Side-chain replacements in an antibody Fv directed at mouse CEACAM5

The starting design is an antibody Fv of 228 residues, modelled against the Ig-like V-type domain of the mouse cell adhesion molecule CEACAM5.

Target sequence: GESVLLLVHNLPKNLQSLFWYKGVIAEEKSELIQHIIATSSSLPGPAHSGRETVYSNGSLLLQRVMQNDTGFYTLLTMSTDLKDEIAHVQLQ

Starting design: VH: EVQLVQSGAEVKKPGSSVKVSCKASGYLFYPYDIHWVRQAPGQGLEWIGEIEARDGEPKYNQKFKDRATLTVDKSTSTAYMELSSLRSEDTAVYYCARGLGPYLDYGLGVWGQGTLVTVSS VL: DIQMTQSPSSVSASVGDRVTITCKASQSVYDDLAWYQQKPGKSPKLLIYKVGNLASGVPSRFSDSGSGTDFTLTISSLQPEDFATYFCQQDYSSPWTFGGGTKVEIK

Structure prediction before any mutation:
Amino acid sequence: GESVLLLVHNLPKNLQSLFWYKGVIAEEKSELIQHIIATSSSLPGPAHSGRETVYSNGSLLLQRVMQNDTGFYTLLTMSTDLKDEIAHVQLQ
Amino acid sequence: EVQLVQSGAEVKKPGSSVKVSCKASGYLFYPYDIHWVRQAPGQGLEWIGEIEARDGEPKYNQKFKDRATLTVDKSTSTAYMELSSLRSEDTAVYYCARGLGPYLDYGLGVWGQGTLVTVSS
Amino acid sequence: DIQMTQSPSSVSASVGDRVTITCKASQSVYDDLAWYQQKPGKSPKLLIYKVGNLASGVPSRFSDSGSGTDFTLTISSLQPEDFATYFCQQDYSSPWTFGGGTKVEIK
């Protein structure tokens, strides 16, 4: 039942948007939430549970954590330099 | 490497249709928009429209709305542009291009190599 | 539709010259303006987007300025690889529209 903040360091310069996924593979069906830097707005993905909040610093807040929430999460960042970057974070 | 690779040149008769493909590689396809732009010989650039790869929703330049059809196939990471009722003035190089990000309506950062479509009798 | 008017249509210049190209919109596009470079037989290449934002890999000798209706692309010291045609483009409103182009040629 507690809230957990998944932290990511070393975000790329010129960040445009970011996506969080449940699991190690960034694929559409696993997309939890997208965040658009320019508008400071978030869009839920197909795997969104209503418990996710994403911030401009890339962190993901997951409310009311349950045992099913444990495992890896994937952050995909997109920047204007045409390079996408992937990071993995584990929730215990 | 991020790439957009288009289908080969086509020669068409007036009144027919052409379908140009644009295969994306080196990046995750569904979050980006694909735009279509053409350039007649010796002329400037003309925007035909765009399609959001995620949901297949197109937006068209009004000039082309009745003749152009934009589609995507997410399973093959391929966008398509079909132009019907071809006329000689449709002779041009047709480009696909990728936007900078979802809901970011500025800048075309990645371009295909272009597909020459020649319309002649 | 917003019409984009570029001038000049061509310019002859030498390596090392400062080159300035202007672009005028028929109505305000704010800072929603991009610049592209195109060489013969090649696709356009994005140089600058949303006034002031240099695209990845583009040399710093390229810069732009302006807002509203009047915009300028500057090449501070022309290099041999810069001989090309340049286009402005507004992405403020649909349909996106391009200027007629400016050809930068060897003097």

Numbering is sequential along each chain shown and follows no antibody scheme. All structures and effects described here come from computational prediction of the interface, not from measurement.

The design sits on the target mainly through its heavy chain. Heavy P31 in CDR-H1 and heavy P102 in CDR-H3 cover the target strand residues F19 and M78, and heavy Y103 lies against target I36 and L43. Heavy Y30, R54 and K74 engage an acidic patch formed by target E28 and E31. Heavy V110 and light S56 meet a target loop at L82 and D81, respectively. This design is the first lead, and each variant is made from, and compared with, the current lead.

1. Heavy R98F replaces a CDR-H3 arginine that only grazes target L82. My guess from the prediction is that it greatly weakens binding. The variant cannot be placed on the target with confidence. So slight a contact hardly explains the loss, and the arginine may instead support the loop in a way that an aromatic ring cannot.

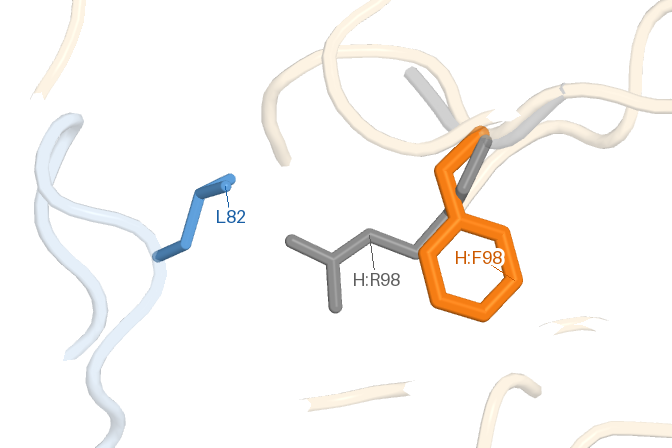
Heavy R98F is overlaid on the earlier pose beside target L82, with the old side chain gray, the new one orange and the target blue. These views use one predicted model apiece and draw its polar contacts as dashes; the text goes by what most predictions agree on, which may be fewer bonds.

2. Heavy L28D and light S56H alter a CDR-H1 leucine resting on target A26 and L76 and a CDR-L2 serine touching target D81. Seemingly, the variant's predicted affinity is far lower than that of the current lead. No reliable binding geometry emerges. A carboxylate against nonpolar side chains is plausibly costly, although the two replacements cannot be judged separately.

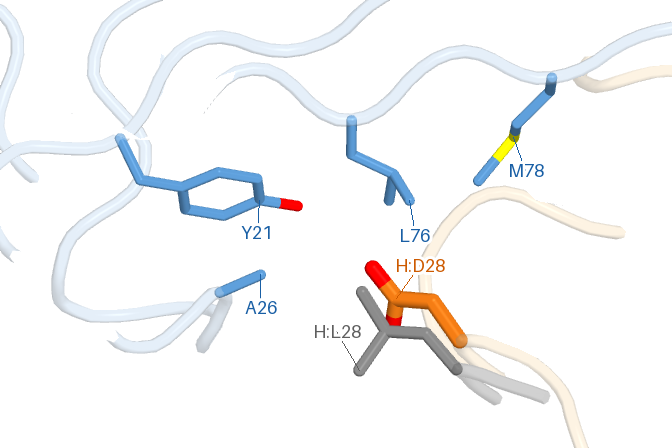
Heavy L28D is overlaid on the earlier pose with target Y21, A26, L76 and M78.

3. Heavy Y103F removes the hydroxyl from the CDR-H3 tyrosine lying against target I36 and L43. It would seem that this leaves computed affinity lower. The pose becomes uncertain even though the ring is retained, which suggests that this position needs a polar tip as well as a hydrophobic face.

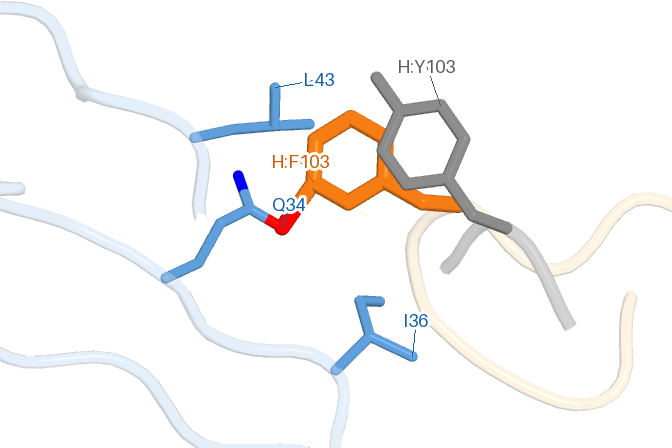
Heavy Y103F is shown with target Q34, I36 and L43.

4. Heavy R54N replaces the CDR-H2 arginine salt-bridged to target E31, and light S56D replaces the serine beside target D81. Swapped into the current lead, the pair severely impairs modelled binding. No dependable complex is obtained. Losing a complementary charge and setting one aspartate beside another could each contribute.

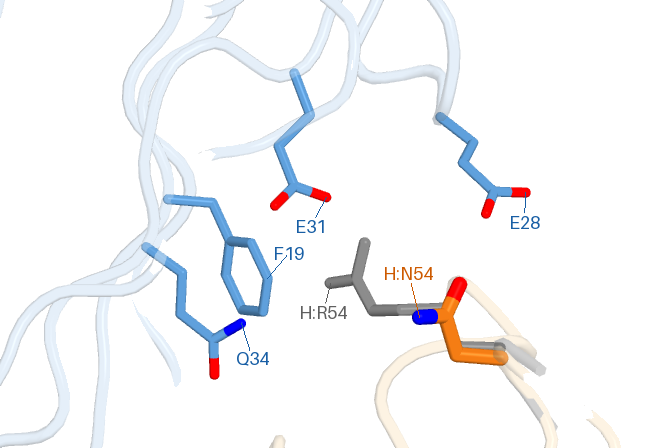
Heavy R54N is overlaid on the earlier pose with target F19, E28, E31 and Q34.

5. Heavy G109A adds a methyl group to a CDR-H3 glycine that scarcely reaches target L82. Carrying it, the binder forms a stronger predicted interaction, and the variant becomes the current lead. The alanine packs against target L82 and heavy L100 meets target T80, while heavy Y32 loses its hydrogen bond to target D84. Closer packing around the target loop apparently outweighs that loss.

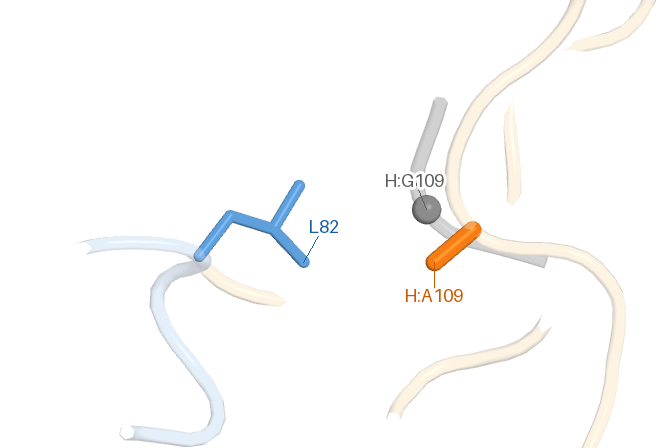
Heavy G109A is shown beside target L82.

6. Heavy P31A replaces the CDR-H1 proline covering target F19 and M78. By prediction, this binder should bind less avidly than the current lead. The alanine retains only target F19, and although heavy L28 picks up target M78, heavy L100 leaves target T80. The proline ring probably supplies both a close fit and a useful backbone constraint.

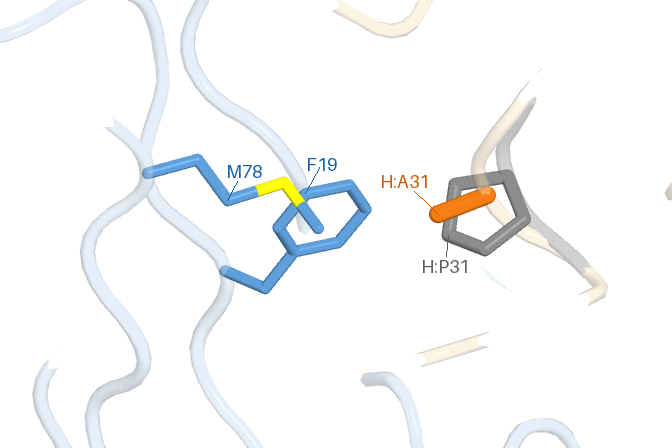
Heavy P31A is shown with target F19 and M78.

7. Heavy Y30H is combined with light Y49Q. The heavy tyrosine hydrogen-bonds to target Y21 and E31 and lies against target E28 and E31, whereas the light framework tyrosine just brushes target T80. My guess is that the pair sharply weakens modelled binding. The variant has no trustworthy pose. Histidine may be too short to reproduce the hydrogen bonds, but the light replacement could also be responsible.

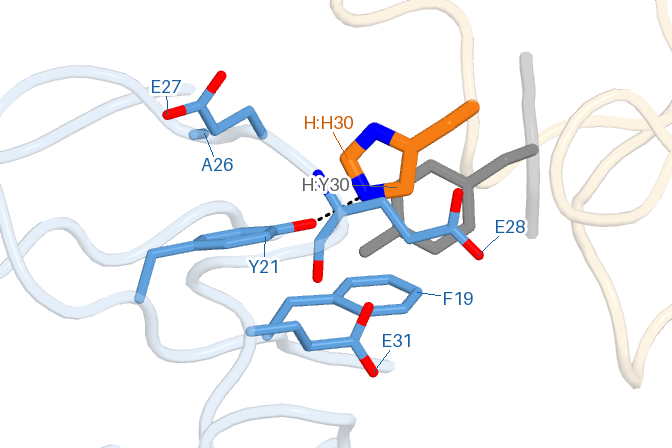
Heavy Y30H is shown among target residues including Y21, E28 and E31.

8. Heavy Y30R and Y32N replace two CDR-H1 tyrosines, the first bonded to target Y21 and E31 and the second resting on target M78. Seemingly, computed affinity falls far below that of the current lead. The binder's placement is unresolved. A positive charge near the acidic patch appears insufficient to offset the loss of two aromatic side chains, whose separate contributions are unknown.

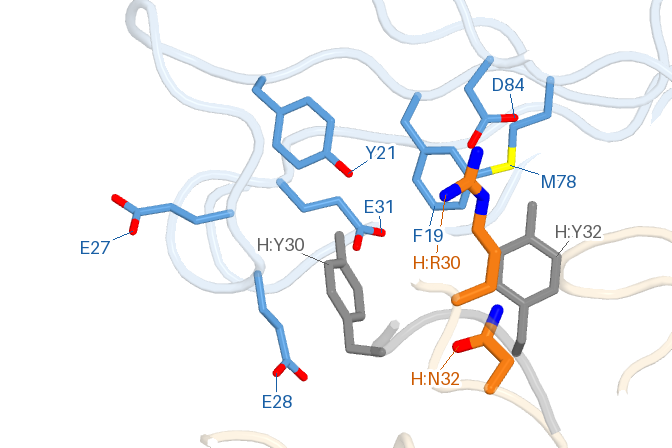
Heavy Y30R and Y32N are overlaid on the earlier pose near target Y21, E28, E31, M78 and D84.

9. Heavy R54G removes the side chain that pairs with target E31, this time with no accompanying replacement. It would seem that predicted affinity ends up much lower. No well-defined complex results. The salt bridge is probably an important anchor, although glycine may also loosen CDR-H2.

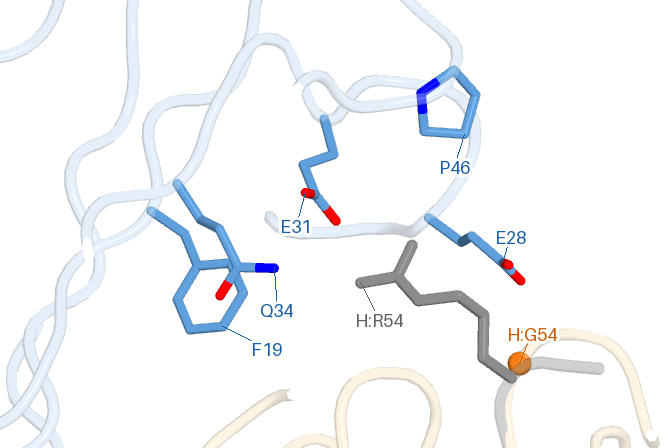
Heavy R54G is shown with target F19, E28, E31, Q34 and P46.

10. Heavy Y27D replaces a CDR-H1 tyrosine in marginal contact with target D84. Swapped into the current lead, it greatly impairs computed binding. The pose is too uncertain for contacts to be assigned. Repulsion between the aspartates is one possible cause, and loss of a ring that supports CDR-H1 is another.

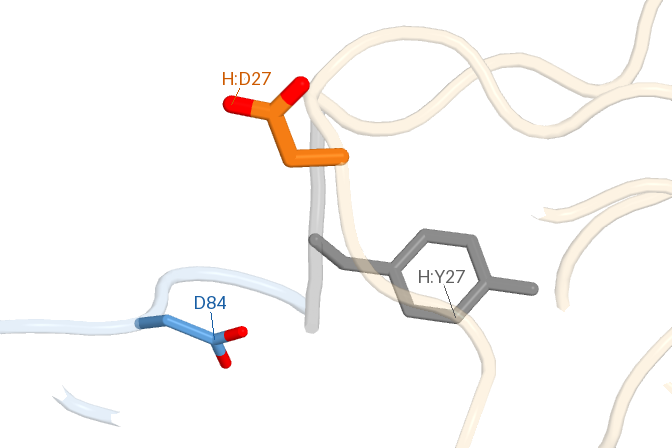
Heavy Y27D is overlaid on the earlier pose beside target D84.

11. Light A55F enlarges a CDR-L2 alanine that has no consistent target contact. Carrying it, the binder forms a stronger modelled interaction, and this variant, which retains heavy G109A, becomes the current lead. The phenylalanine reaches target L82. Its ring presumably spans a gap that alanine cannot, adding nonpolar cover to a leucine already contacted by CDR-H3.

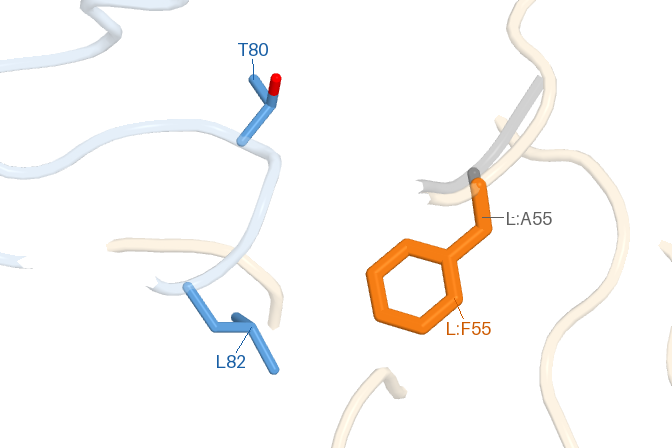
Light A55F is shown with target T80 and L82.

12. Light Y49L replaces the framework tyrosine that brushes target T80. This binder is expected to bind far less avidly than the current lead. The leucine makes no persistent target contact, and heavy L104 loses a contact with target I36. The effect on the other chain suggests that the tyrosine helps to position CDR-H3.

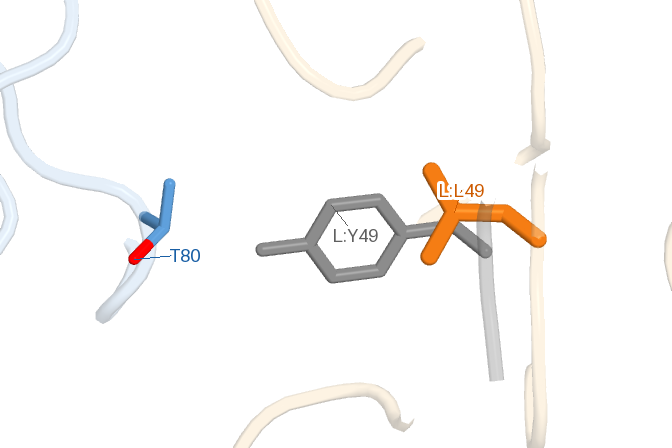
Light Y49L is shown beside target T80.

13. Heavy P31L puts a larger side chain in place of the proline, which in the current lead rests on target F19. My guess from the model is that it weakens binding greatly. Leucine keeps that contact, but the interface rearranges. Heavy L28 gains target A26, heavy Y103 hydrogen-bonds to target Q34, and heavy L100 shifts from target T80 to L82, while heavy L104 and light S56 release target I36 and D81. Since alanine also fares poorly, proline's particular shape seems to matter more than bulk.

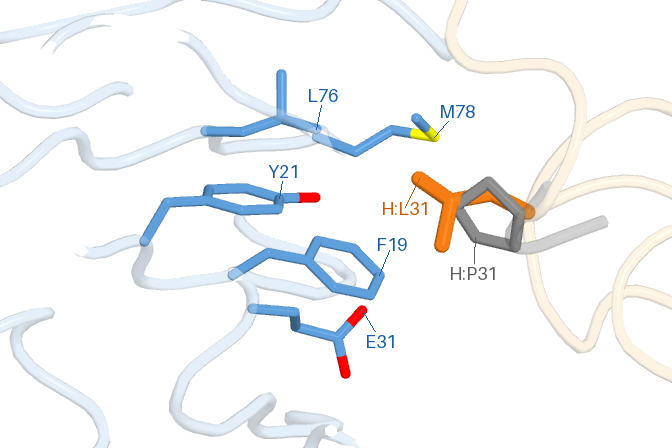
Heavy P31L is shown with target F19, Y21, E31, L76 and M78.

14. Heavy G101S replaces a CDR-H3 glycine that forms a backbone hydrogen bond with target Q16. Seemingly, predicted affinity is about the same, and the current lead is kept. The serine only skims target Q16, while heavy Y30 gains packing against target Y21. These small changes may roughly cancel.

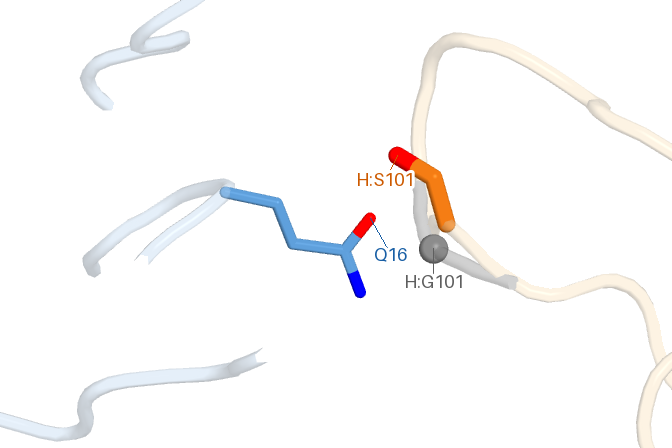
Heavy G101S is shown beside target Q16.

15. Heavy R98Y substitutes tyrosine for the arginine at the fringe of target L82. It would seem that this leaves modelled affinity far lower. The tyrosine finds no stable target contact. Heavy Y27 gains packing on target L76 and D84 and a backbone hydrogen bond to the latter, but heavy L100 and light F55 lose target T80 and L82. As with phenylalanine, the likely cost is indirect, arising from disturbed support of the neighbouring loops.

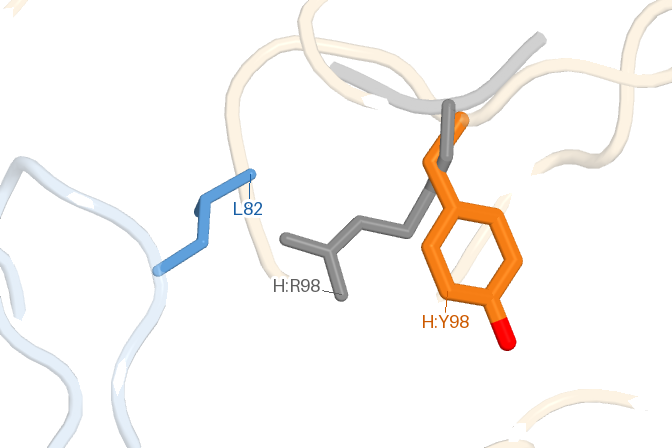
Heavy R98Y is shown beside target L82.

16. Heavy D33A removes a CDR-H1 carboxylate with no regular target contact, and heavy G101L replaces the glycine backbone-bonded to target Q16. Swapped into the current lead, the pair boosts predicted binding, and both are carried forward. Heavy L101 packs against target Q16 and M78, whereas heavy A33 stays out of steady contact. Heavy Y30 and L100 gain packing on target Y21 and L82, respectively. The leucine's added surface is the more visible explanation, but removal of the charge may also help.

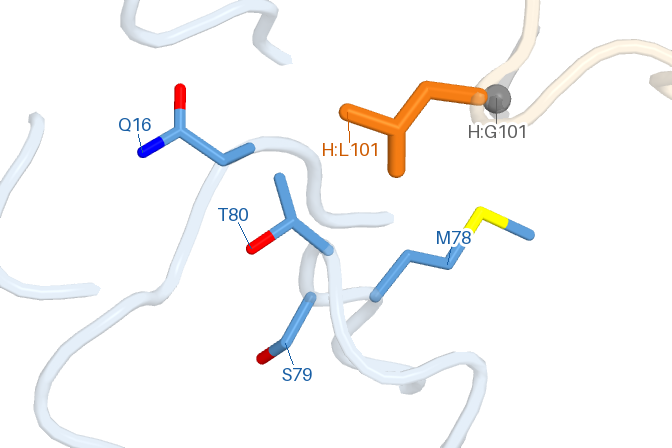
Heavy G101L is shown with target Q16, M78, S79 and T80.

17. Heavy Y27M and L100I replace the tyrosine grazing target D84 and the CDR-H3 leucine spanning target T80 and L82. Carrying both, the binder forms a weaker computed interaction than the current lead. The methionine has no lasting contact, and the isoleucine keeps only target T80. Heavy L104, heavy V110 and light Y49 lose target A38, L82 and T80, respectively. Branching nearer the backbone may distort CDR-H3, although the missing tyrosine could share the cost.

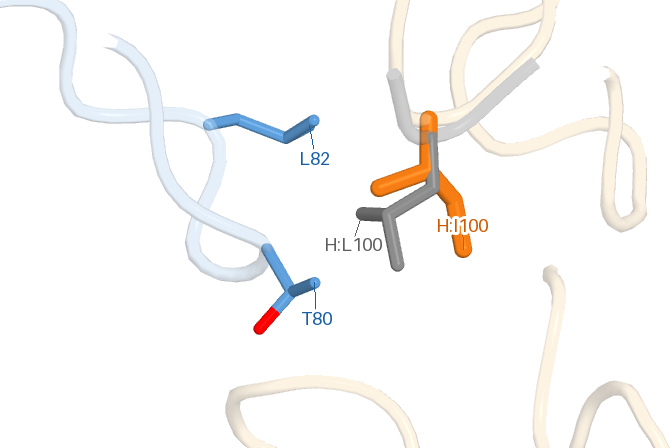
Heavy L100I is shown with target T80 and L82.

18. Heavy L100V shortens the same leucine between target T80 and L82. By prediction, this binder should bind far less avidly than the current lead. Valine retains only target T80, and heavy L101, L104 and V110 lose target M78, A38 and L82, respectively. New packing of heavy L28 on target L76 and a hydrogen bond from heavy Y103 to target Q34 do not compensate. Both β-branched residues thus appear to lack the reach and shape that leucine provides.

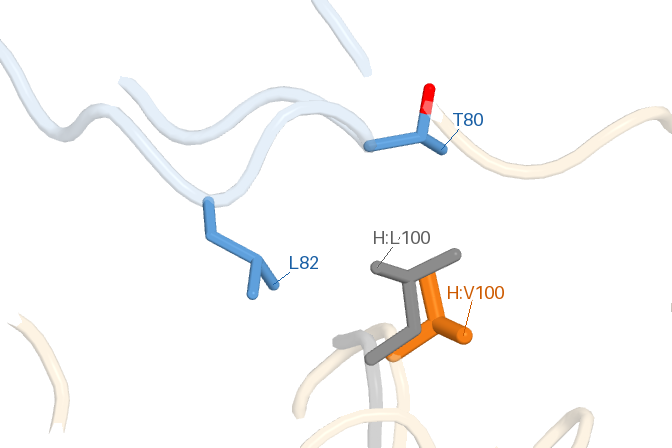
Heavy L100V is shown with target T80 and L82.

The best design overall is variant 16, which carries heavy D33A, G101L and G109A together with light A55F. It ranks far above the starting design, and its interface is predicted with confidence.

Final design: VH: EVQLVQSGAEVKKPGSSVKVSCKASGYLFYPYAIHWVRQAPGQGLEWIGEIEARDGEPKYNQKFKDRATLTVDKSTSTAYMELSSLRSEDTAVYYCARGLLPYLDYGLAVWGQGTLVTVSS VL: DIQMTQSPSSVSASVGDRVTITCKASQSVYDDLAWYQQKPGKSPKLLIYKVGNLFSGVPSRFSDSGSGTDFTLTISSLQPEDFATYFCQQDYSSPWTFGGGTKVEIK

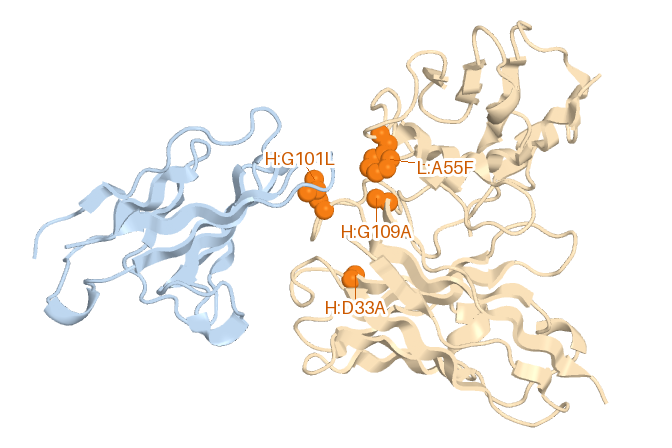
The final complex is shown with the target pale blue, the binder pale orange and the side chains that differ from the start as orange spheres.

The predictions favor a binder that meets the target's acidic patch with hydrogen-bond donors and positive charge. Tyrosine at heavy 30 bonds to target Y21 and E31, and arginine at heavy 54 pairs with target E31. Heavy K74 pairs with target E28, although no variant tests it. Over the target strands, the preferred residues are proline at heavy 31, against target F19, and tyrosine at heavy 103, against target Q34, I36 and L43. Leucine at heavy 101, assessed only alongside heavy D33A, joins heavy Y32 and P102 on target M78.

The clearest predicted gains come from nonpolar packing around target L82, supplied by alanine at heavy 109 and phenylalanine at light 55. Leucine at heavy 100 spans target T80 and L82, while heavy R98 and light Y49 appear to support this region more than their modest contacts imply. The predictions disfavor aromatic residues at heavy 98, β-branching at heavy 100, aspartate at heavy 27, and loss of the heavy 31 proline, the heavy 54 arginine, the heavy 103 hydroxyl or the light 49 tyrosine.